# Replacements in a minibinder against a DUF6362 protein

The starting design is a 68-residue helical minibinder that lays its third helix across the target, a DUF6362 domain-containing protein from Alphaproteobacteria. Every structure and effect described here comes from computational prediction, and binding has not been measured.

Target sequence: MTHWTPADVEARLSEAGMILRRLPEPRRNGYFSTWPEIVHGFADKVGQEPKPMRVSPSPRDIARMEETLTWTNCLEPIDGKIVWMKAHDERWKNICWHVGLCHAAAHQHWRYGLSLIALNLNRRPFNRKLPILEIIKLARSQ

Starting design: SSMTEEEIDRLISSYRARGADEEDAELAYELLMGNAHSDDPEEKEDLMLYAWVVLGRIKVFIFIYGNN

Predicted structure:
Amino acid sequence: MTHWTPADVEARLSEAGMILRRLPEPRRNGYFSTWPEIVHGFADKVGQEPKPMRVSPSPRDIARMEETLTWTNCLEPIDGKIVWMKAHDERWKNICWHVGLCHAAAHQHWRYGLSLIALNLNRRPFNRKLPILEIIKLARSQ
Amino acid sequence: SSMTEEEIDRLISSYRARGADEEDAELAYELLMGNAHSDDPEEKEDLMLYAWVVLGRIKVFIFIYGNN
Repeated sequence: MTHWTPADVEARLSEAGMILRRLPEPRRNGYFSTWPEIVHGFADKVGQEPKPMRVSPSPRDIARMEETLTWTNCLEPIDGKIVWMKAHDERWKNICWHVGLCHAAAHQHWRYGLSLIALNLNRRPFNRKLPILEIIKLARSQ
Repeated sequence: SSMTEEEIDRLISSYRARGADEEDAELAYELLMGNAHSDDPEEKEDLMLYAWVVLGRIKVFIFIYGNN
């Protein structure tokens, strides 16, 4: 993708979060007998509903997920934590508790983090001194 | 290509030191060791695909909750 929006970034991170929350089903029964009991991911920690039966992710799906693991490197730690927790479909109450912010502040940091990732992926220079809301608007404008 | 047992031990020990979820660390260890010891190409591929997912989970968990 040559033109990343914050919405595109969000979609790819959500896709990655789905992969990370699911263990692939074993392809053979013999292999399953040595398989430890499936451990649910971040979704189970906060009372999220069980996922439907899943098809094993393809090598392409895994490569797309792996690409996103470096995206938060350009972010301040608090922004990266919010972005990844939301990618795992974490409830805002729990995100706020973890990072010590109210919902409005955590939501703004989330939008900001997605925007910084999009700008970085587009290799788009911008004035880093701009207010957070202006950077969010900039990432949307393409 | 398969990791050696020494490489696997070193990798997993590093993640544990950084605060990895213990259940995920143990699962990744078993998958990587299974891959290293298998002679069946299809089994090796399946084990590696599963290992990549679990390793990704470990990395994100450390990022969110680990020893920073």

Early in helix 3, binder E42 and D46 form salt bridges with target R28 and R27, respectively. In the middle, binder Y50 lies against target P24, E25, P26 and W35, while binder L49, W52 and V53 gather around target I62. Further along, binder R57 and V60 meet target L20, and binder V60, F63 and I64 surround target W84. From helix 2, binder L27 and L31 touch target P36 and W35.

## 1. L49M + K59I

L49M + K59I is expected to hurt badly. Binder L49 normally rests on target P59 and I62, while binder K59 only grazes target L69. The mutant has no reliable placement on the target, and the two replacements' effects cannot be separated.

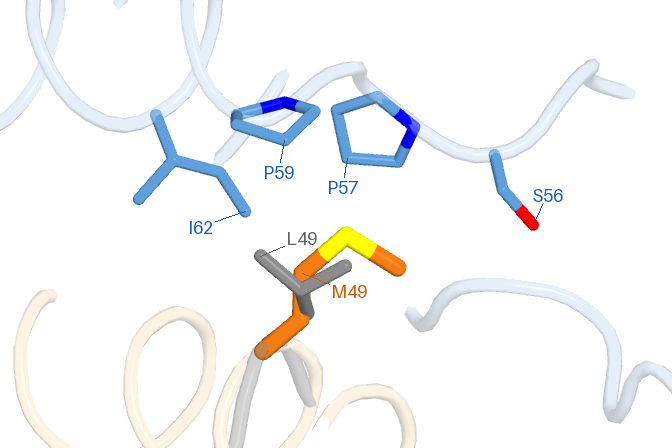
L49M overlaid on the earlier pose near target P59 and I62, with the old side chain gray, the new one orange and target residues blue. Dashes in these pictures mark polar contacts in a single prediction; the description keeps to bonds found in a majority of the models.

## 2. E43S

E43S makes little predicted difference. Serine gives up the glutamate's faint contact with target Y31, the binder shifts, and its L31 leaves target W35. Neither contact appears essential.

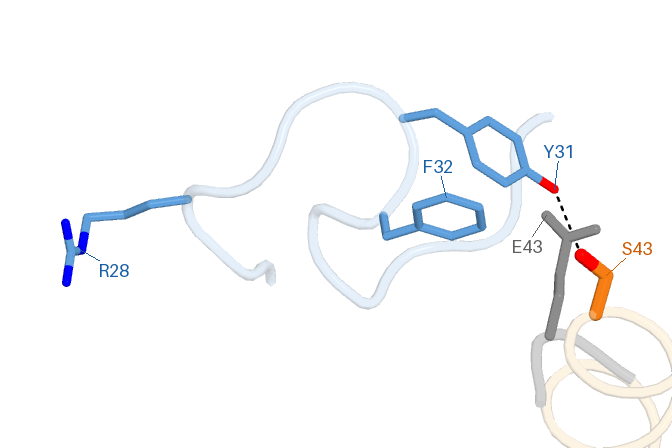
E43S beside target R28, Y31 and F32.

## 3. F63P

By the model, F63P is far less likely to bind. The phenylalanine nestles among target T72, G80, K81 and W84, whereas proline just brushes target P77 in a different pose. Proline lacks a backbone NH, so it probably disturbs the end of helix 3 as well as removing packing.

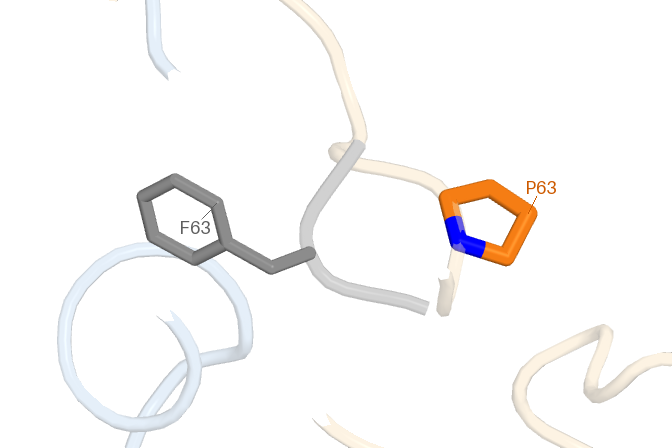
F63P, with the old binder overlaid on the new pose and no target residue close enough to draw.

## 4. V54L + R57Y

Together, V54L + R57Y are expected to hurt severely. Binder V54 lightly touches target L23, and binder R57 lies along target L20 and L23. With leucine and tyrosine, no convincing complex forms. Bulkier shapes may fit poorly here, or something particular to arginine may be missing.

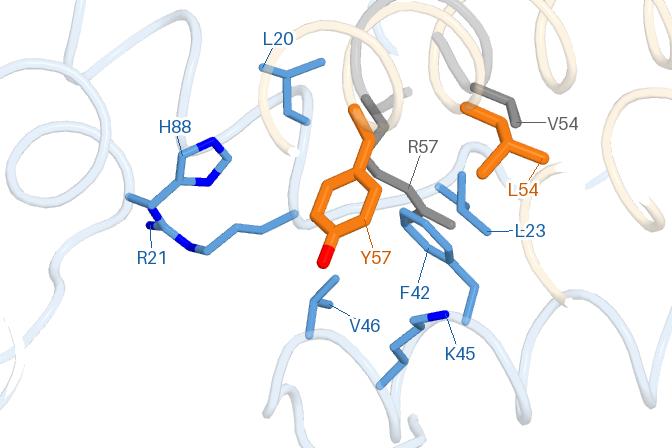
V54L + R57Y near target L20, R21, L23 and H88.

## 5. R57L

R57L alone makes binding far less likely in the model. The arginine's packing against target L20 and L23 gives way to an uncertain placement. Leucine looks a natural partner for those leucines, so arginine's reach or polar tip probably matters.

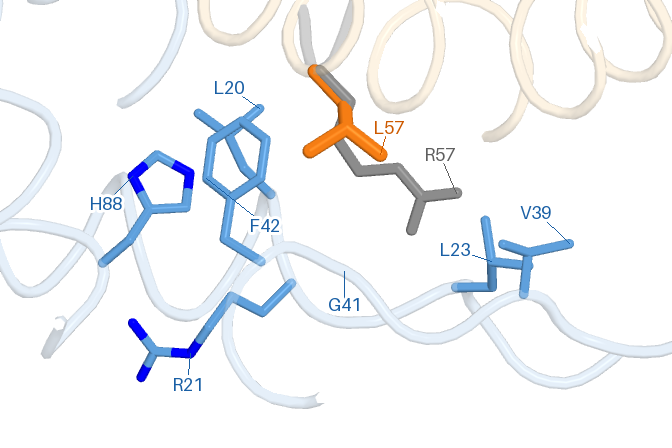
R57L overlaid on the earlier pose, among target L20, R21 and L23.

## 6. E42W

E42W is expected to hurt a great deal. The glutamate pairs with target R28, and with tryptophan there the binder cannot be placed with confidence. The large indole may be hard to accommodate at the start of helix 3, though no dependable structure confirms that.

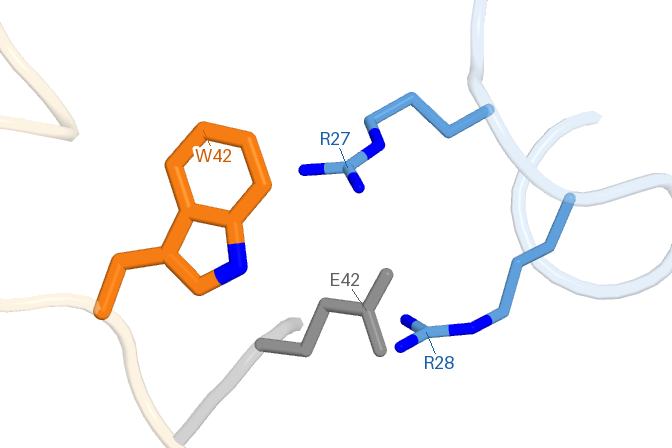
E42W overlaid on the earlier pose, beside target R27 and R28.

## 7. K59L

With K59L, the model makes binding much less likely. The lysine only skims target L69, so contacts do not explain why the mutant lacks a settled pose. Mutant 1 also puts a hydrophobic residue here, suggesting that this position prefers a charged or polar one.

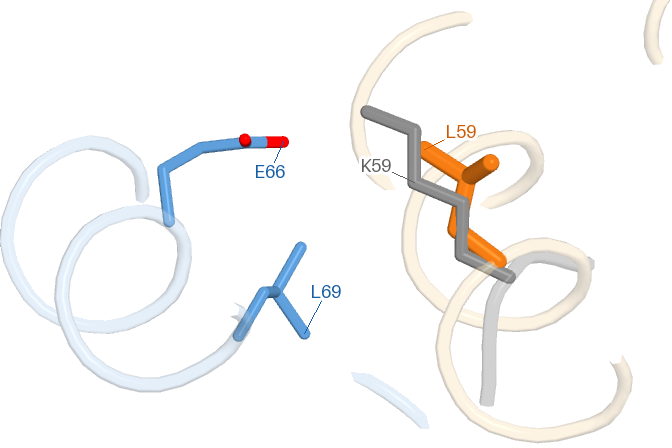
K59L overlaid on the earlier pose, near target E66 and L69.

## 8. E42Y

E42Y leaves predicted binding about level, and the start remains the working design. Tyrosine loses the salt bridge to target R28 and brushes target Y31, which gains a hydrogen bond from binder D46. The bridge thus looks dispensable, pointing toward size or shape as tryptophan's problem.

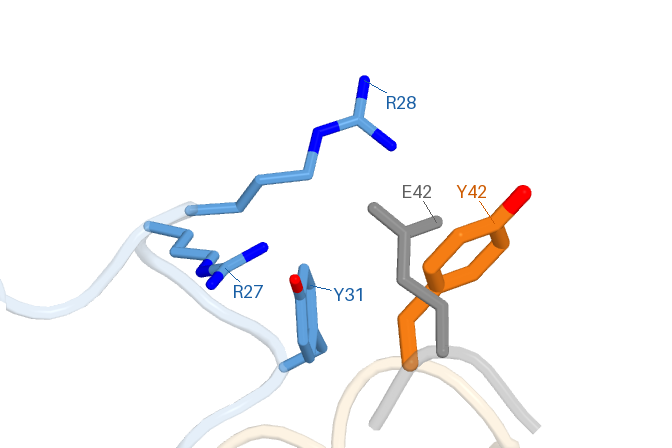
E42Y with target R27, R28 and Y31.

## 9. E23K + F63I

E23K + F63I is expected to help greatly, and the pair enters the working design. Binder position 23, in helix 2, has no lasting target contact before or after. Isoleucine keeps only target W84 from the phenylalanine's partners, while the backbone of binder I64 gains a hydrogen bond to target K81. A smaller side chain may let the helix end settle, and the charge reversal may act within the binder, but neither replacement is tested alone.

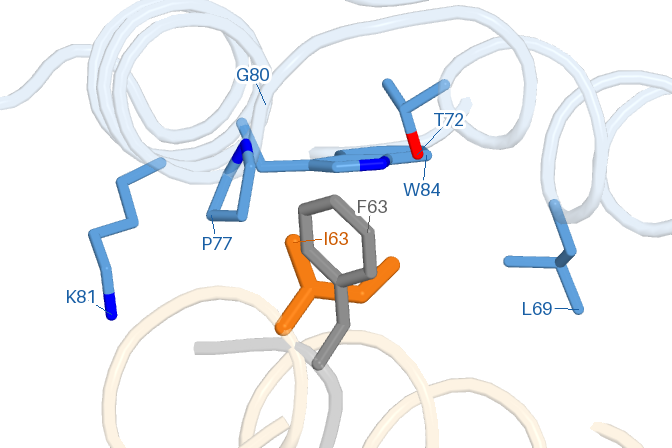
F63I among target T72, G80, K81 and W84.

## 10. R57L

On the new working design, R57L is again expected to hurt badly. The arginine leans on target L20, and leucine leaves no trustworthy pose. The preference for arginine seems to survive the changes elsewhere.

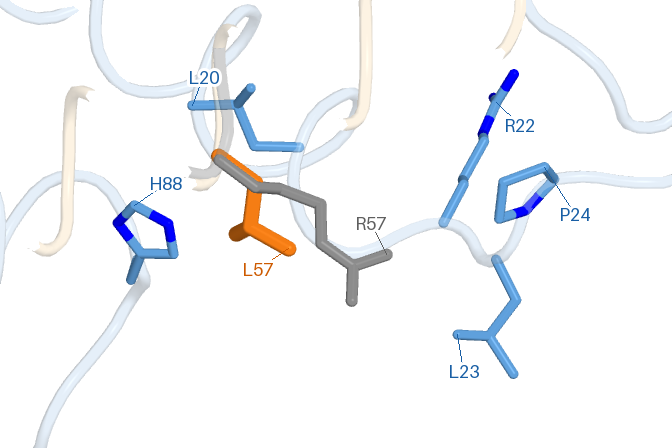
R57L overlaid on the earlier pose, near target L20, L23 and H88.

## 11. A36R

A36R is expected neither to help nor to hurt. Neither side chain holds a target contact from this spot in helix 2, so the added charge apparently finds no partner.

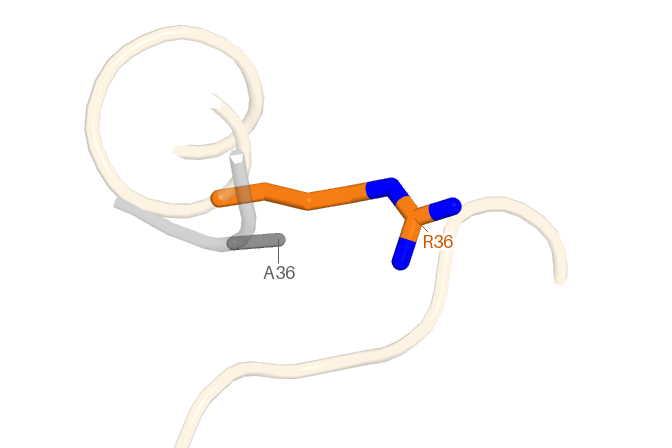
A36R, with no target residue near enough to draw.

## 12. D46A + I63E

The D46A + I63E mutant is about as likely to bind as the working design, by the model. Alanine drops the salt bridge to target R27, and the pose shifts. Glutamate keeps isoleucine's packing against target W84, hydrogen-bonds to target T72 and W84, and bonds through its backbone to target K81. Gains at one end of the helix may offset the loss at the other.

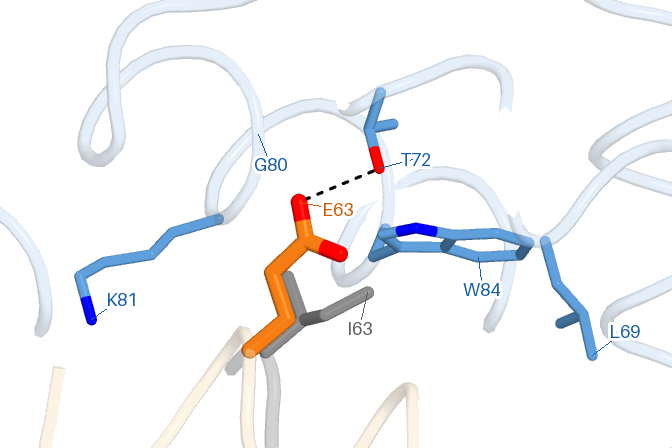
I63E among target T72, K81 and W84.

## 13. W52R

W52R is expected to help and joins the working design. Tryptophan rests against target I62; arginine preserves that contact and adds a salt bridge to target E66. Its hydrocarbon stem and charged tip plausibly suit a hydrophobic patch bordered by an acid. Elsewhere, binder E45 gains a salt bridge to target R27, binder D46 hydrogen-bonds to that residue's backbone, and binder V53 reaches target P24.

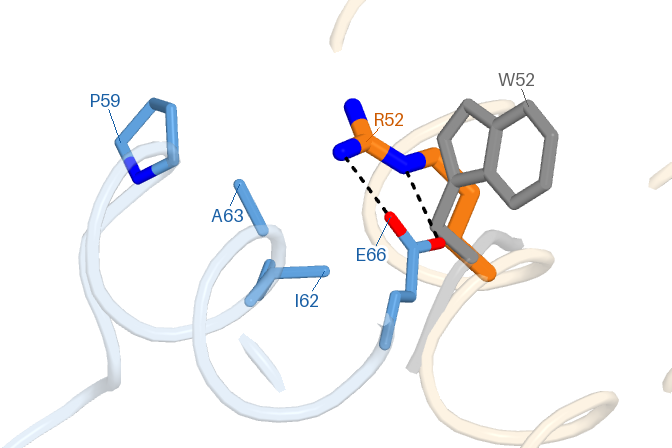
W52R beside target P59, I62, A63 and E66.

## 14. D46N + V53M

Predicted binding hardly changes with D46N + V53M. Asparagine loses the aspartate's hold on target R27 and Y31, and binder E45 loses its bridge too. Methionine keeps target I62 and exchanges target P24 for L23 and P57. As the pose shifts, binder R57 moves from target L20 to L23. The new packing may compensate for the lost polar contacts.

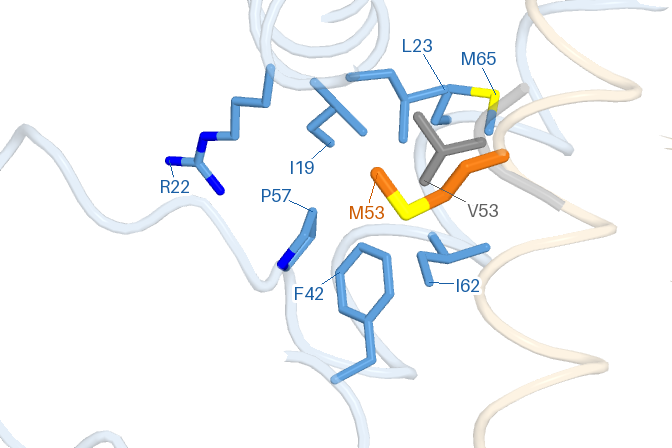
V53M near target L23, P57 and I62.

## 15. L27A

L27A is neutral in the model. By now the leucine only grazes target I38, and alanine sits against the same residue, so a large side chain seems unnecessary here in helix 2.

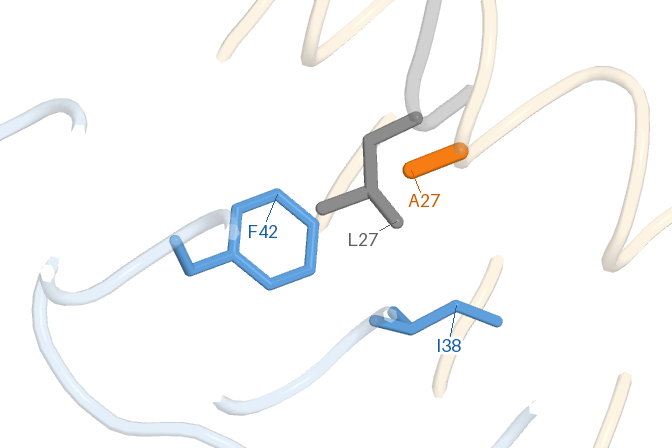
L27A with target I38 and F42.

## 16. Y50M + I63M

Y50M + I63M is expected to have little effect. Binder M50 retains target W35 but trades target P24 and V39 for L23. Binder M63 retains target W84 and loses G80. The hydrogen bonds from binder D46 and I64 to target R27 and K81 disappear, as does binder V53's contact with target P24. Keeping both target tryptophans covered may be enough.

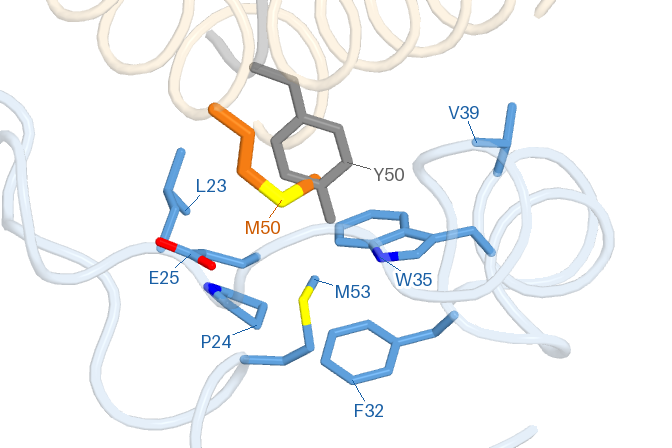
Y50M among target L23, P24, W35 and V39.

## 17. R57M + I64Y

By the model, R57M + I64Y is much less likely to bind. Methionine contacts target L20 and L23 but loses arginine's hydrogen bond to the L20 backbone. Tyrosine stays on target W84 and M85 and hydrogen-bonds to target H88 and the M85 backbone, but gives up isoleucine's backbone bonds to target K81 and H98. Binder D46 and Y50 also gain hydrogen bonds. The lost interactions may matter more than the new ones, although neither replacement can be blamed alone.

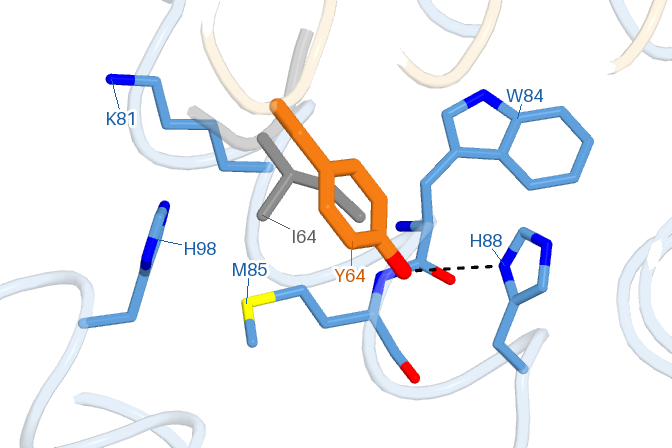
I64Y among target K81, W84, M85, H88 and H98.

## 18. F61H

F61H leaves the modelled chance of binding essentially unchanged and is not kept. Neither ring makes a persistent target contact, which probably explains the tolerance.

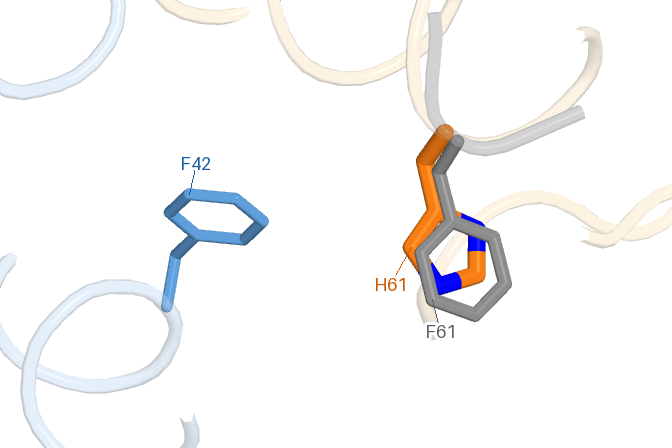
F61H near target F42.

## What this target wants

The best design carries E23K + F63I + W52R. By the model, it is far more likely to bind than the start, and its interface is confidently predicted.

Final design: SSMTEEEIDRLISSYRARGADEKDAELAYELLMGNAHSDDPEEKEDLMLYARVVLGRIKVFIIIYGNN

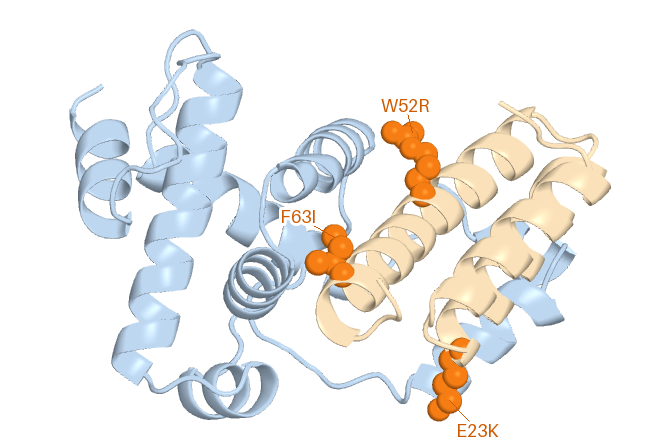
The final complex, with the target pale blue, the binder pale orange, and E23K, W52R and F63I as orange spheres.

The predictions favor a long helix with an acidic beginning and a largely hydrophobic face. Binder D40, E42, E45 and D46 meet target R27 and R28, though individual bridges can be traded away. Binder L47, L49, Y50 and V53 cover target W35, P24, P59 and I62, while binder V60, I63, I64 and Y65 cover the region around target W84 and H98.

Arginine is favored at binder position 52, where it pairs with target E66, and at 57, where it bonds to the backbone of target L20. Binder position 63 accepts isoleucine, methionine or glutamate, each tested alongside another replacement.

The predictions argue against replacing binder R57, making position 59 hydrophobic, or putting tryptophan at 42 or proline at 63.